Side-chain swaps in a nanobody against bacterio-opsin activator

An arginine among acidic neighbours marked this site on bacterio-opsin activator, a patch of helix and loop that also offered leucine, isoleucine and tyrosine side chains. All structures and binding outcomes here were computed, and none was measured.

Target: MTRVCLLGDPDVELSYELLSRETARDALATYEIEEPFENSVAVDTVSLGAAVSLLNDLDWYLVRFVEEALVLEPSVAADEWLSRDLAREVRDGDVPPEETDQRLKLFGLVDGRPVEPLFVRRRQGETPEYDLRDVEETVTVRVSESEFSG

Starting nanobody: QVQLVESGGGLAQAGGSLRLSCAASGRTSTTKTMAWFRQPPGKEREFVAAGIFKYGILYYADSVKGRFTISRDNAKNTVYLQMNSLKPEDTAVYYCAASRTLSLTIPENYDYWGQGTQVTVSS

Here is the predicted structure of the unmutated complex.
């Protein structure tokens, strides 16, 4: 199973915005929708390919309502998310799974929401932690080279 | 725990109407979606309609769009299915269901079920 998680922009209620619109509602109609973070939508898909395809189907809504689109693919990383761009690069065979772990976007979890991202390069043998303030936990996202450098 | 009790089934002529009721009781504040499913004779249970009433969102199977309407009376904790322009193909046992998640069409995602009410539509 590959999980897709969408973090809604702070000024919208993401579940409402997606489910009130026919095209997004139809794309999500067969999923159990979970809300693992504050103002989020998460679904389980059958594969990385299915996850990327769903995100492509929702692209218009991602641009307008979604702050972050994340993919959890256990065959790449059990506990670290992939950015949408990196998930696509892995699906396309542009980046091998074992080369995904160096460029990170770290969030601190505050009141159930990942906030204030920090870009970090993983040092050999380390589990990076969010250190800009006290947080409930660190949410780690692996990102593409262009996301890290841009 | 949520208990659901359907009523209002029966015999109708093709082209006629029926209104089903689903009375909900118990910890109903934990439910996010209410739905109707049906099981035609000899077939699997299929989706009919769902409502996420907090948002005013209603969703219908293509086979019933424009003929069936799901609605809710919050004061009575009751969900309705108004069935117009009935066809023999609408003959089924109709089930009310409720989910603690934002689910629409998949019966396995519903936590609570009624016992069903028979609807029979004759030619």
């Amino acid at each position: 199973m590959t999980r897709v998680c969408l973090l809604g922009d702070p000024d919208v209620e993401l579940s409402y915005e997606l489910l009130s619109r026919e095209t997004a509602r139809d794309a999500l109609a067969t999923y159990e929708i979970e809300e693992p973070f504050e103002n989020s939508v998460a679904v389980d898909t059958v594969s990385l390919g299915a996850a990327v395809s769903l995100l492509n189907d929702l692209d218009w809504y991602l641009v307008r309502f979604v702050e972050e689109a994340l993919v959890l693919e256990p065959s790449v990383a059990a506990d670290e998310w992939l950015s949408r761009d990196l998930a696509r690069e892995v699906r396309d065979g542009d980046v091998p799974p074992e080369e995904t772990d160096q460029r990170l976007k770290l969030f601190g979890l505050v009141d159930g929401r990942p906030v204030e991202p920090l870009f970090v390069r993983r040092r050999q043998g380390e589990t990076p932690e969010y250190d800009l303030r006290d947080v409930e936990e660190t949410v780690t996202v692996r990102v593409s080279e262009s996301e890290f450098s841009g | 725990q949520v208990q659901l009790v359907e009523s209002g089934g029966g015999l109708a002529q093709a082209g006629g109407s029926l209104r089903l009721s689903c009375a909900a009781s118990g910890r109903t504040s934990t439910t996010k979606t209410m739905a109707w499913f049906r099981q035609p004779p000899g077939k699997e249970r299929e989706f009919v309609a769902a409502g996420i009433f907090k948002y005013g969102i209603l969703y219908y199977a293509d086979s019933v769009k424009g003929r069936f309407t799901i609605s809710r009376d919050n004061a009575k904790n009751t969900v309705y299915l108004q069935m117009n322009s009935l066809k023999p193909e609408d003959t089924a046992v109709y089930y009310c269901a409720a989910s603690r998640t934002l689910s629409l069409t998949i019966p396995e995602n519903y936590d609570y079920w009624g016992q069903g009410t028979q609807v029979t539509v004759s030619s």

Numbering runs sequentially along each chain, without an antibody scheme. The binder's CDR2 lay against the target's E13 and the helical residues from S15 to A29, while CDR3 reached L19, R25 and A29 through I33. Every swap was in the binder, and each variant was compared with the reference, the best design up to then.

With N to F at position 109 in CDR3, the binder was predicted to bind more strongly, and it became the reference. Asparagine had rested against the target's E32; phenylalanine reached Y31 too. A larger hydrophobic surface probably helped, although binder T101 lost its hydrogen bond to E32.

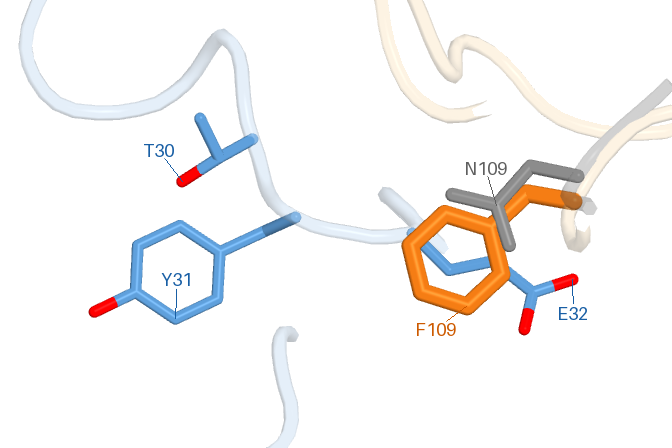
N to F at position 109 beside target T30, Y31 and E32, with the old side chain gray, the new one orange and target residues blue. Each close-up shows one of several predicted models, with close polar atoms joined by dashes; a bond that most other predictions lack is treated as absent in the text.

Against that reference, T to V at position 101 in CDR3 was predicted to give a far poorer binder. Valine still touched the target's E32, but binder K32 and L102 lost their contacts with target E35. The two side chains are similar in shape, which suggested that the hydroxyl mattered beside this acidic loop.

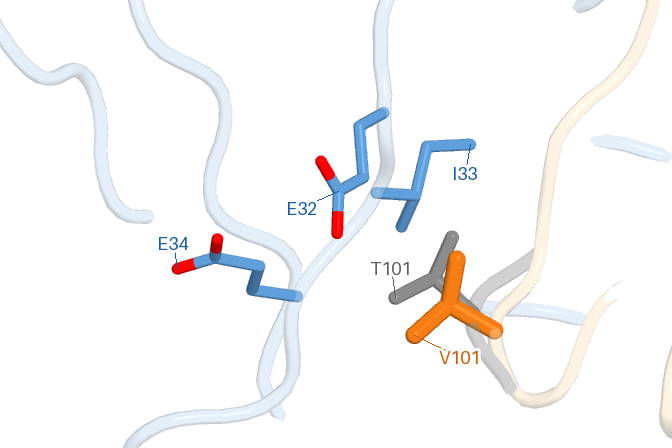
T to V at position 101, with target E32, I33 and E34.

The model estimated that Y to K at position 55, Y to D at position 59 and L to Y at position 104 together sharply diminished binding. The original residues had covered the target's E13, S15, Y16, R25, D26 and A29. No reliable bound arrangement emerged, and no single swap could be blamed.

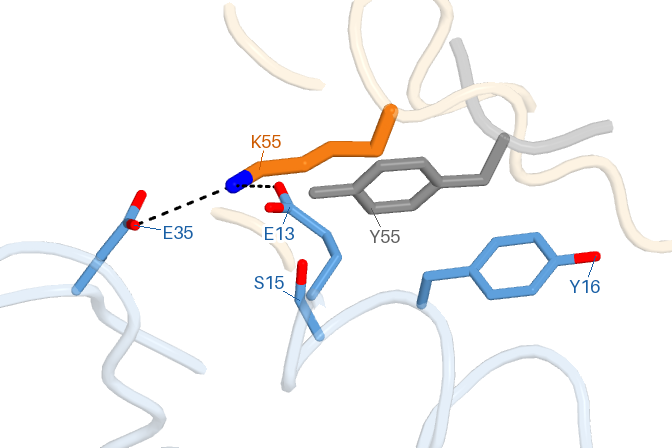
Y to K at position 55, with target E13, S15, Y16 and E35.

According to the prediction, K to G at position 54, L to F at position 102 and F to Y at position 109 left the binder about as good at holding the target. Lysine had only grazed the target's E13. F102 kept target L19 and I33, adding S15 but losing E35 and a backbone hydrogen bond, while Y109 kept the phenylalanine's partners. The reference stayed.

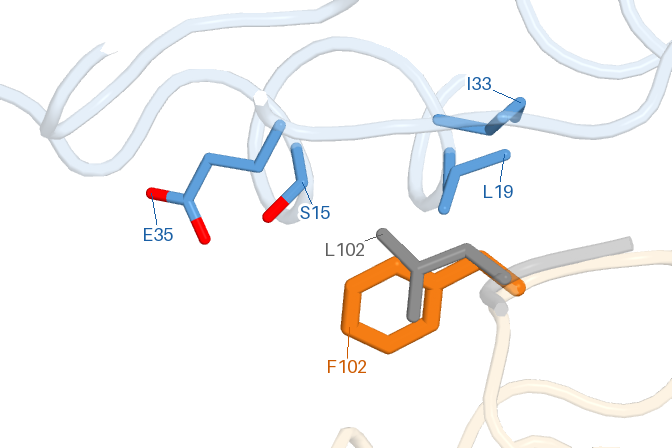
L to F at position 102, with target S15, L19, I33 and E35.

It seemed from the modelling that S to H at position 103 left affinity much lower. This CDR3 serine had just brushed the target's Y31, E32 and I33, and with histidine the complex could not be placed with any certainty. Perhaps a ring had no room there.

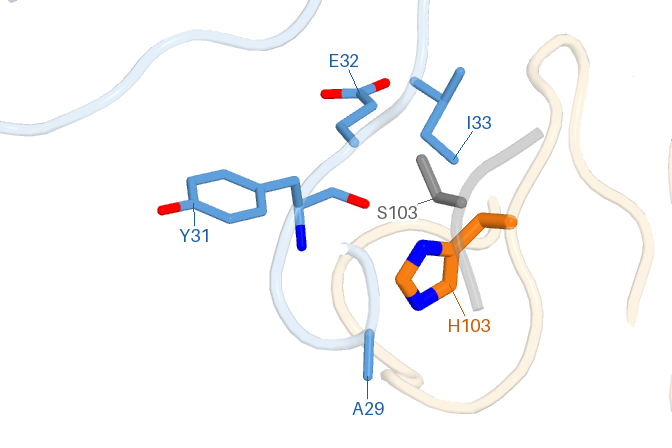
S to H at position 103, with target A29, Y31, E32 and I33.

Combining T to N at position 101, S to H at position 103 and F to L at position 109 gave a binder predicted to be far looser. All three positions had faced the target's E32, and no dependable complex emerged. The histidine had done as much alone, so this said little about the other swaps.

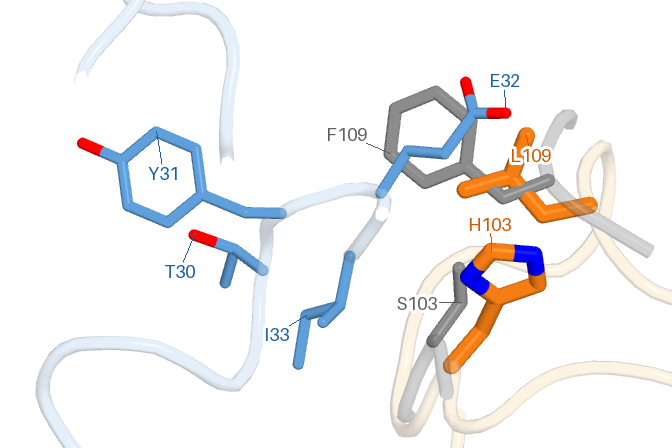
S to H at position 103 and F to L at position 109, with target T30, Y31, E32 and I33.

With S to W at position 103, computed binding was much weaker. Replacing serine's light touch on the target loop with an even larger ring again left the binding mode unresolved, consistent with a cramped spot.

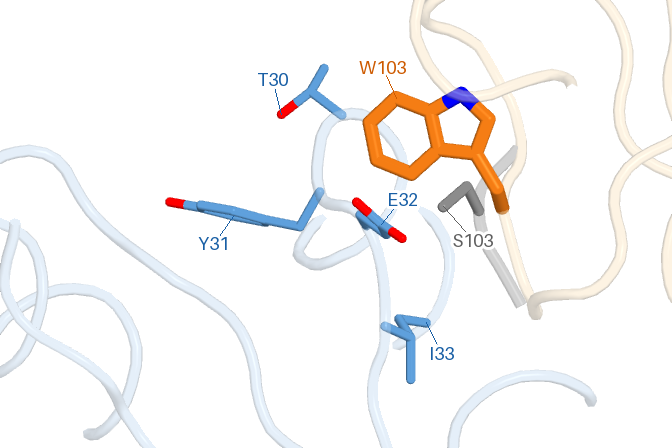
S to W at position 103, with target T30, Y31, E32 and I33.

Relative to the reference, T to R at position 101 was expected to make a far poorer binder. Where threonine had simply touched the target's E32, arginine formed salt bridges with E32 and E34, while binder L102 lost E35. The contacts did not explain so large a drop, though exposed salt bridges often barely repay the cost of shedding water.

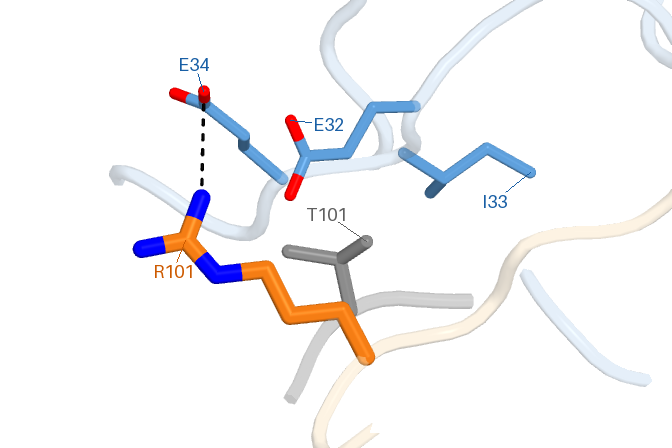
T to R at position 101, with target E32, I33 and E34.

The model estimated that Y to H at position 55 in CDR2 diminished binding. Tyrosine had lain across the target's E13, S15 and Y16 and hydrogen-bonded to E13. Histidine kept E13 and Y16 but bonded to S15 instead, so tyrosine's size and reach probably suited this patch better.

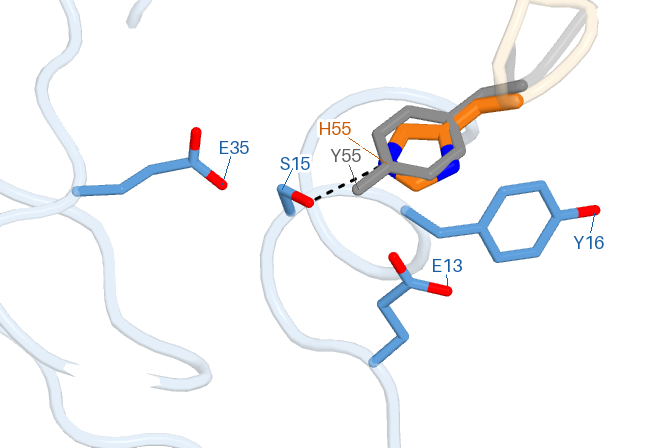
Y to H at position 55, with target E13, S15, Y16 and E35.

According to the prediction, Y to H at position 59 in CDR2 made the binder better at holding the target, and it became the reference. Tyrosine had touched the target's R25 and A29 and hydrogen-bonded to D26. Histidine sat against R25 and bonded to it, while framework K65 gained a salt bridge with target E22. The smaller ring may have let this edge settle closer.

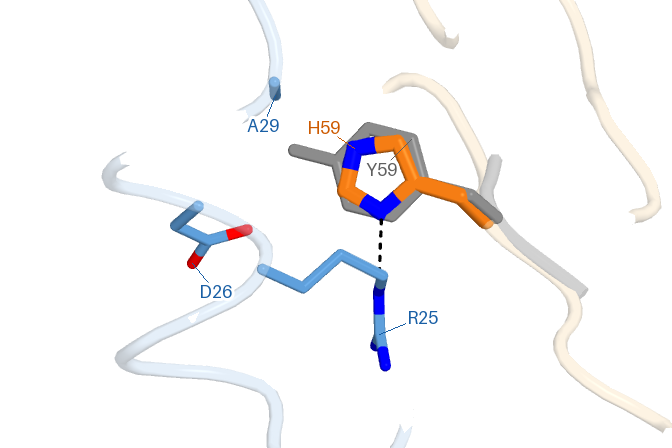
Y to H at position 59, with target R25, D26 and A29.

K to H at position 32 in CDR1 appeared to lower predicted affinity. Lysine's salt bridge with the target's E35 vanished, and the shorter, mostly neutral histidine found no lasting partner. Binder L102 also lost its backbone hydrogen bond to target I33, so the damage may have been partly indirect.

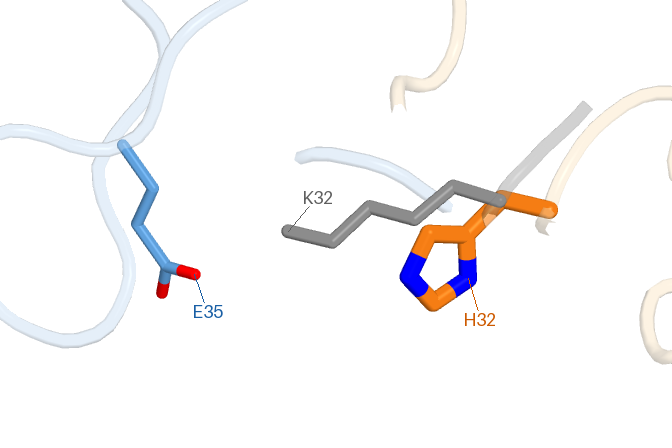
K to H at position 32, with target E35.

The variant with T to S at position 30 in CDR1 was predicted to be on par with the reference and was not kept. Neither side chain made steady contact with the target.

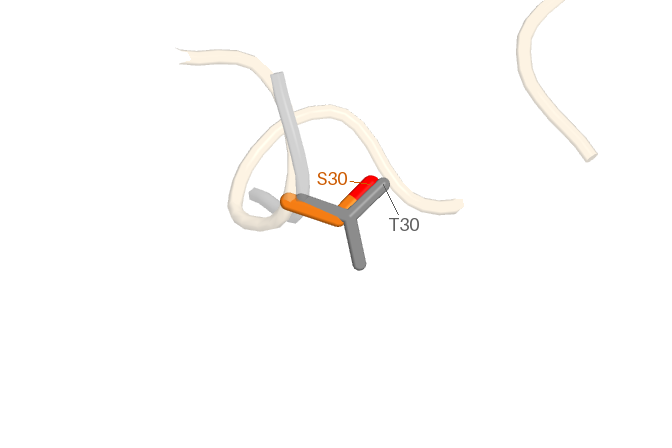
T to S at position 30, with no target residue near enough to draw.

With T to L at position 101, the binder was predicted to bind more weakly. Leucine still met the target's E32, but binder K32 and L102 lost E35, as with valine. Taken together, the swaps here suggested a preference for something both small and polar.

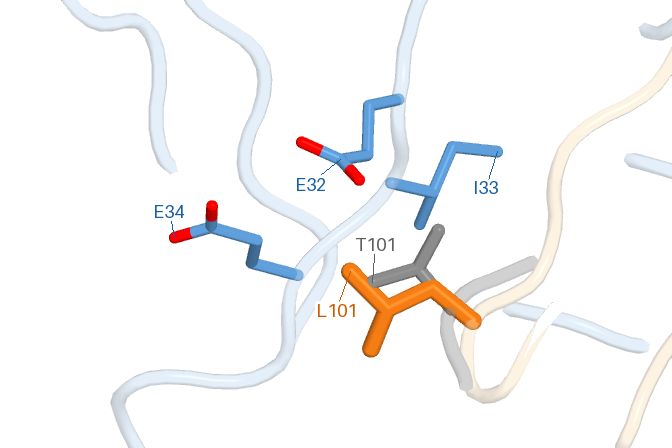
T to L at position 101, with target E32, I33 and E34.

Against the reference, T to V at position 33, L to P at position 58 and S to T at position 103 were predicted to give a better binder, and all three were carried forward. Binder position 33 stayed clear of the target, 58 still skimmed R25, and 103 now brushed only Y31. Elsewhere, binder I52 gained target L19, I57 gained R25 and Y55 bonded to S15, while K32 and L102 lost E35. CDR2 may have been seated better, but no single swap could take the credit.

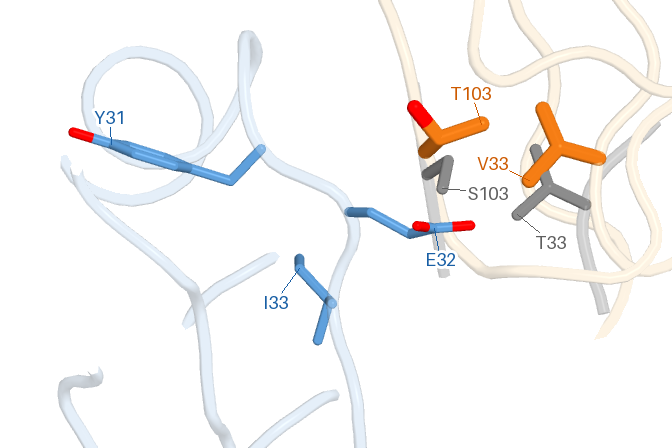
S to T at position 103 and T to V at position 33, with target Y31, E32 and I33.

The model estimated that I to A at position 57, H to Y at position 59 and F to Y at position 109 greatly diminished binding. Isoleucine had covered the target's Y16, L19, S20 and R25, whereas alanine hardly reached L19 and R25. Y59 returned to its earlier contacts, and Y109 kept target Y31 and E32. Lost packing at 57 and the reversal at 59 were plausible causes, but were not separated.

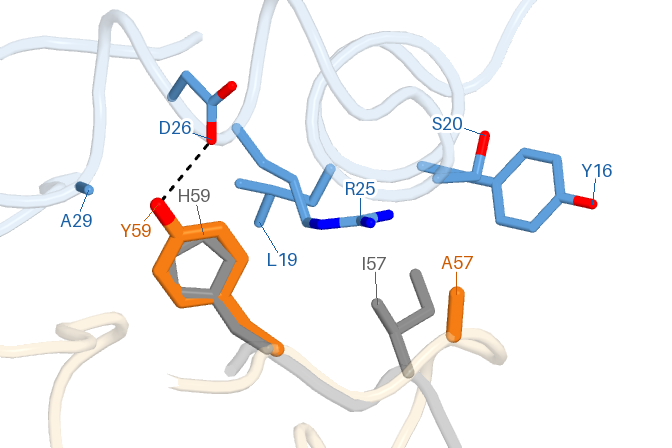
H to Y at position 59 and I to A at position 57, with target Y16, L19, S20, R25, D26 and A29.

By the prediction, L to V at position 102 made the binder no better or worse at holding the target, so leucine stayed. Valine lost the target's L19 but kept the packing and backbone hydrogen bond with I33, which apparently sufficed.

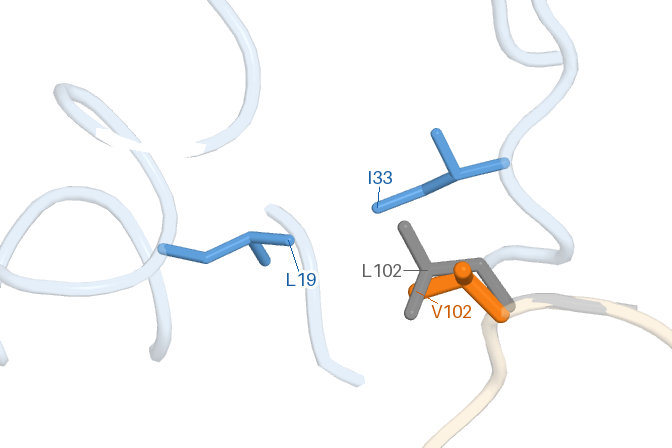
L to V at position 102, with target L19 and I33.

L to K at position 102 seemed to leave modelled affinity far lower. Leucine had sat against the target's L19 and I33, and lysine yielded no trustworthy complex. A charge was probably unwelcome between those greasy side chains.

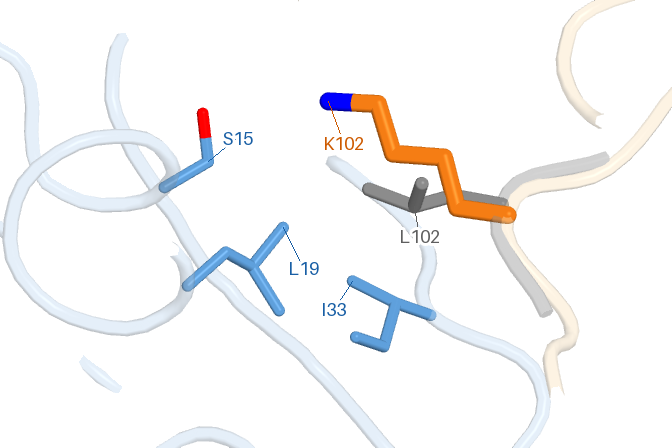
L to K at position 102, laid onto the earlier design's pose, with target S15, L19 and I33.

The variant with F to L at position 109 was predicted to be about as tight as the reference, which stayed. Leucine kept the target's E32 and lost Y31, suggesting that hydrophobic bulk counted for more than the ring.

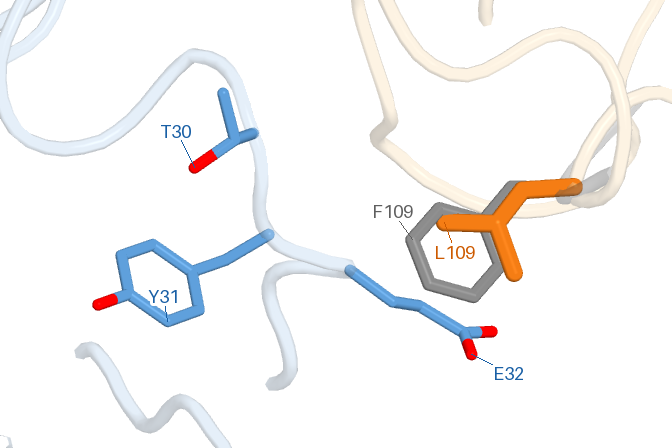
F to L at position 109, with target T30, Y31 and E32.

The best design overall carried V33, P58, H59, T103 and F109. It was predicted to bind far better than the start, with a confidently modelled interface in which binder K54 also formed a salt bridge with target E13 and T101 again hydrogen-bonded to E32.

Final nanobody: QVQLVESGGGLAQAGGSLRLSCAASGRTSTTKVMAWFRQPPGKEREFVAAGIFKYGIPHYADSVKGRFTISRDNAKNTVYLQMNSLKPEDTAVYYCAASRTLTLTIPEFYDYWGQGTQVTVSS

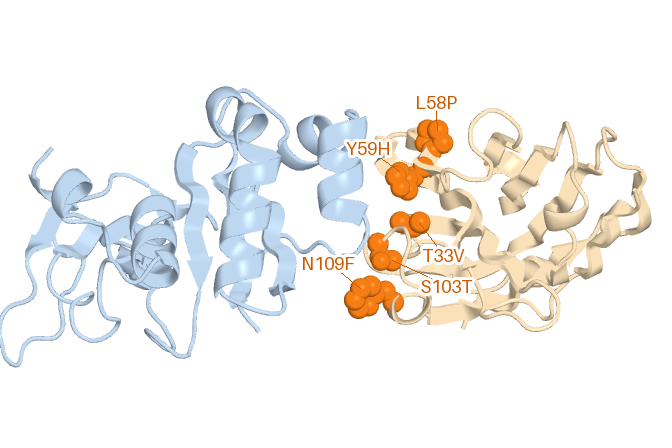
The whole final complex, target pale blue and binder pale orange, with side chains that differ from the start as orange spheres.

In CDR2, the predictions favored tyrosine at 55 against the target's E13, S15 and Y16, histidine at 59 against R25, and probably a sizeable hydrophobic residue at 57 over L19. In CDR3, they favored threonine at 101, a hydrophobe at 102 beside target I33, serine or threonine at 103, and phenylalanine or leucine at 109 against E32. Binder L104, T105 and I106 held the target's R25, A29 and T30, though none was varied alone. Lysine at binder position 32 was preferred to histidine, although the best design did without its salt bridge. The things to avoid were rings at 103, lysine at 102, and valine, leucine or arginine at 101, even where the acidic target seemed to invite a positive charge.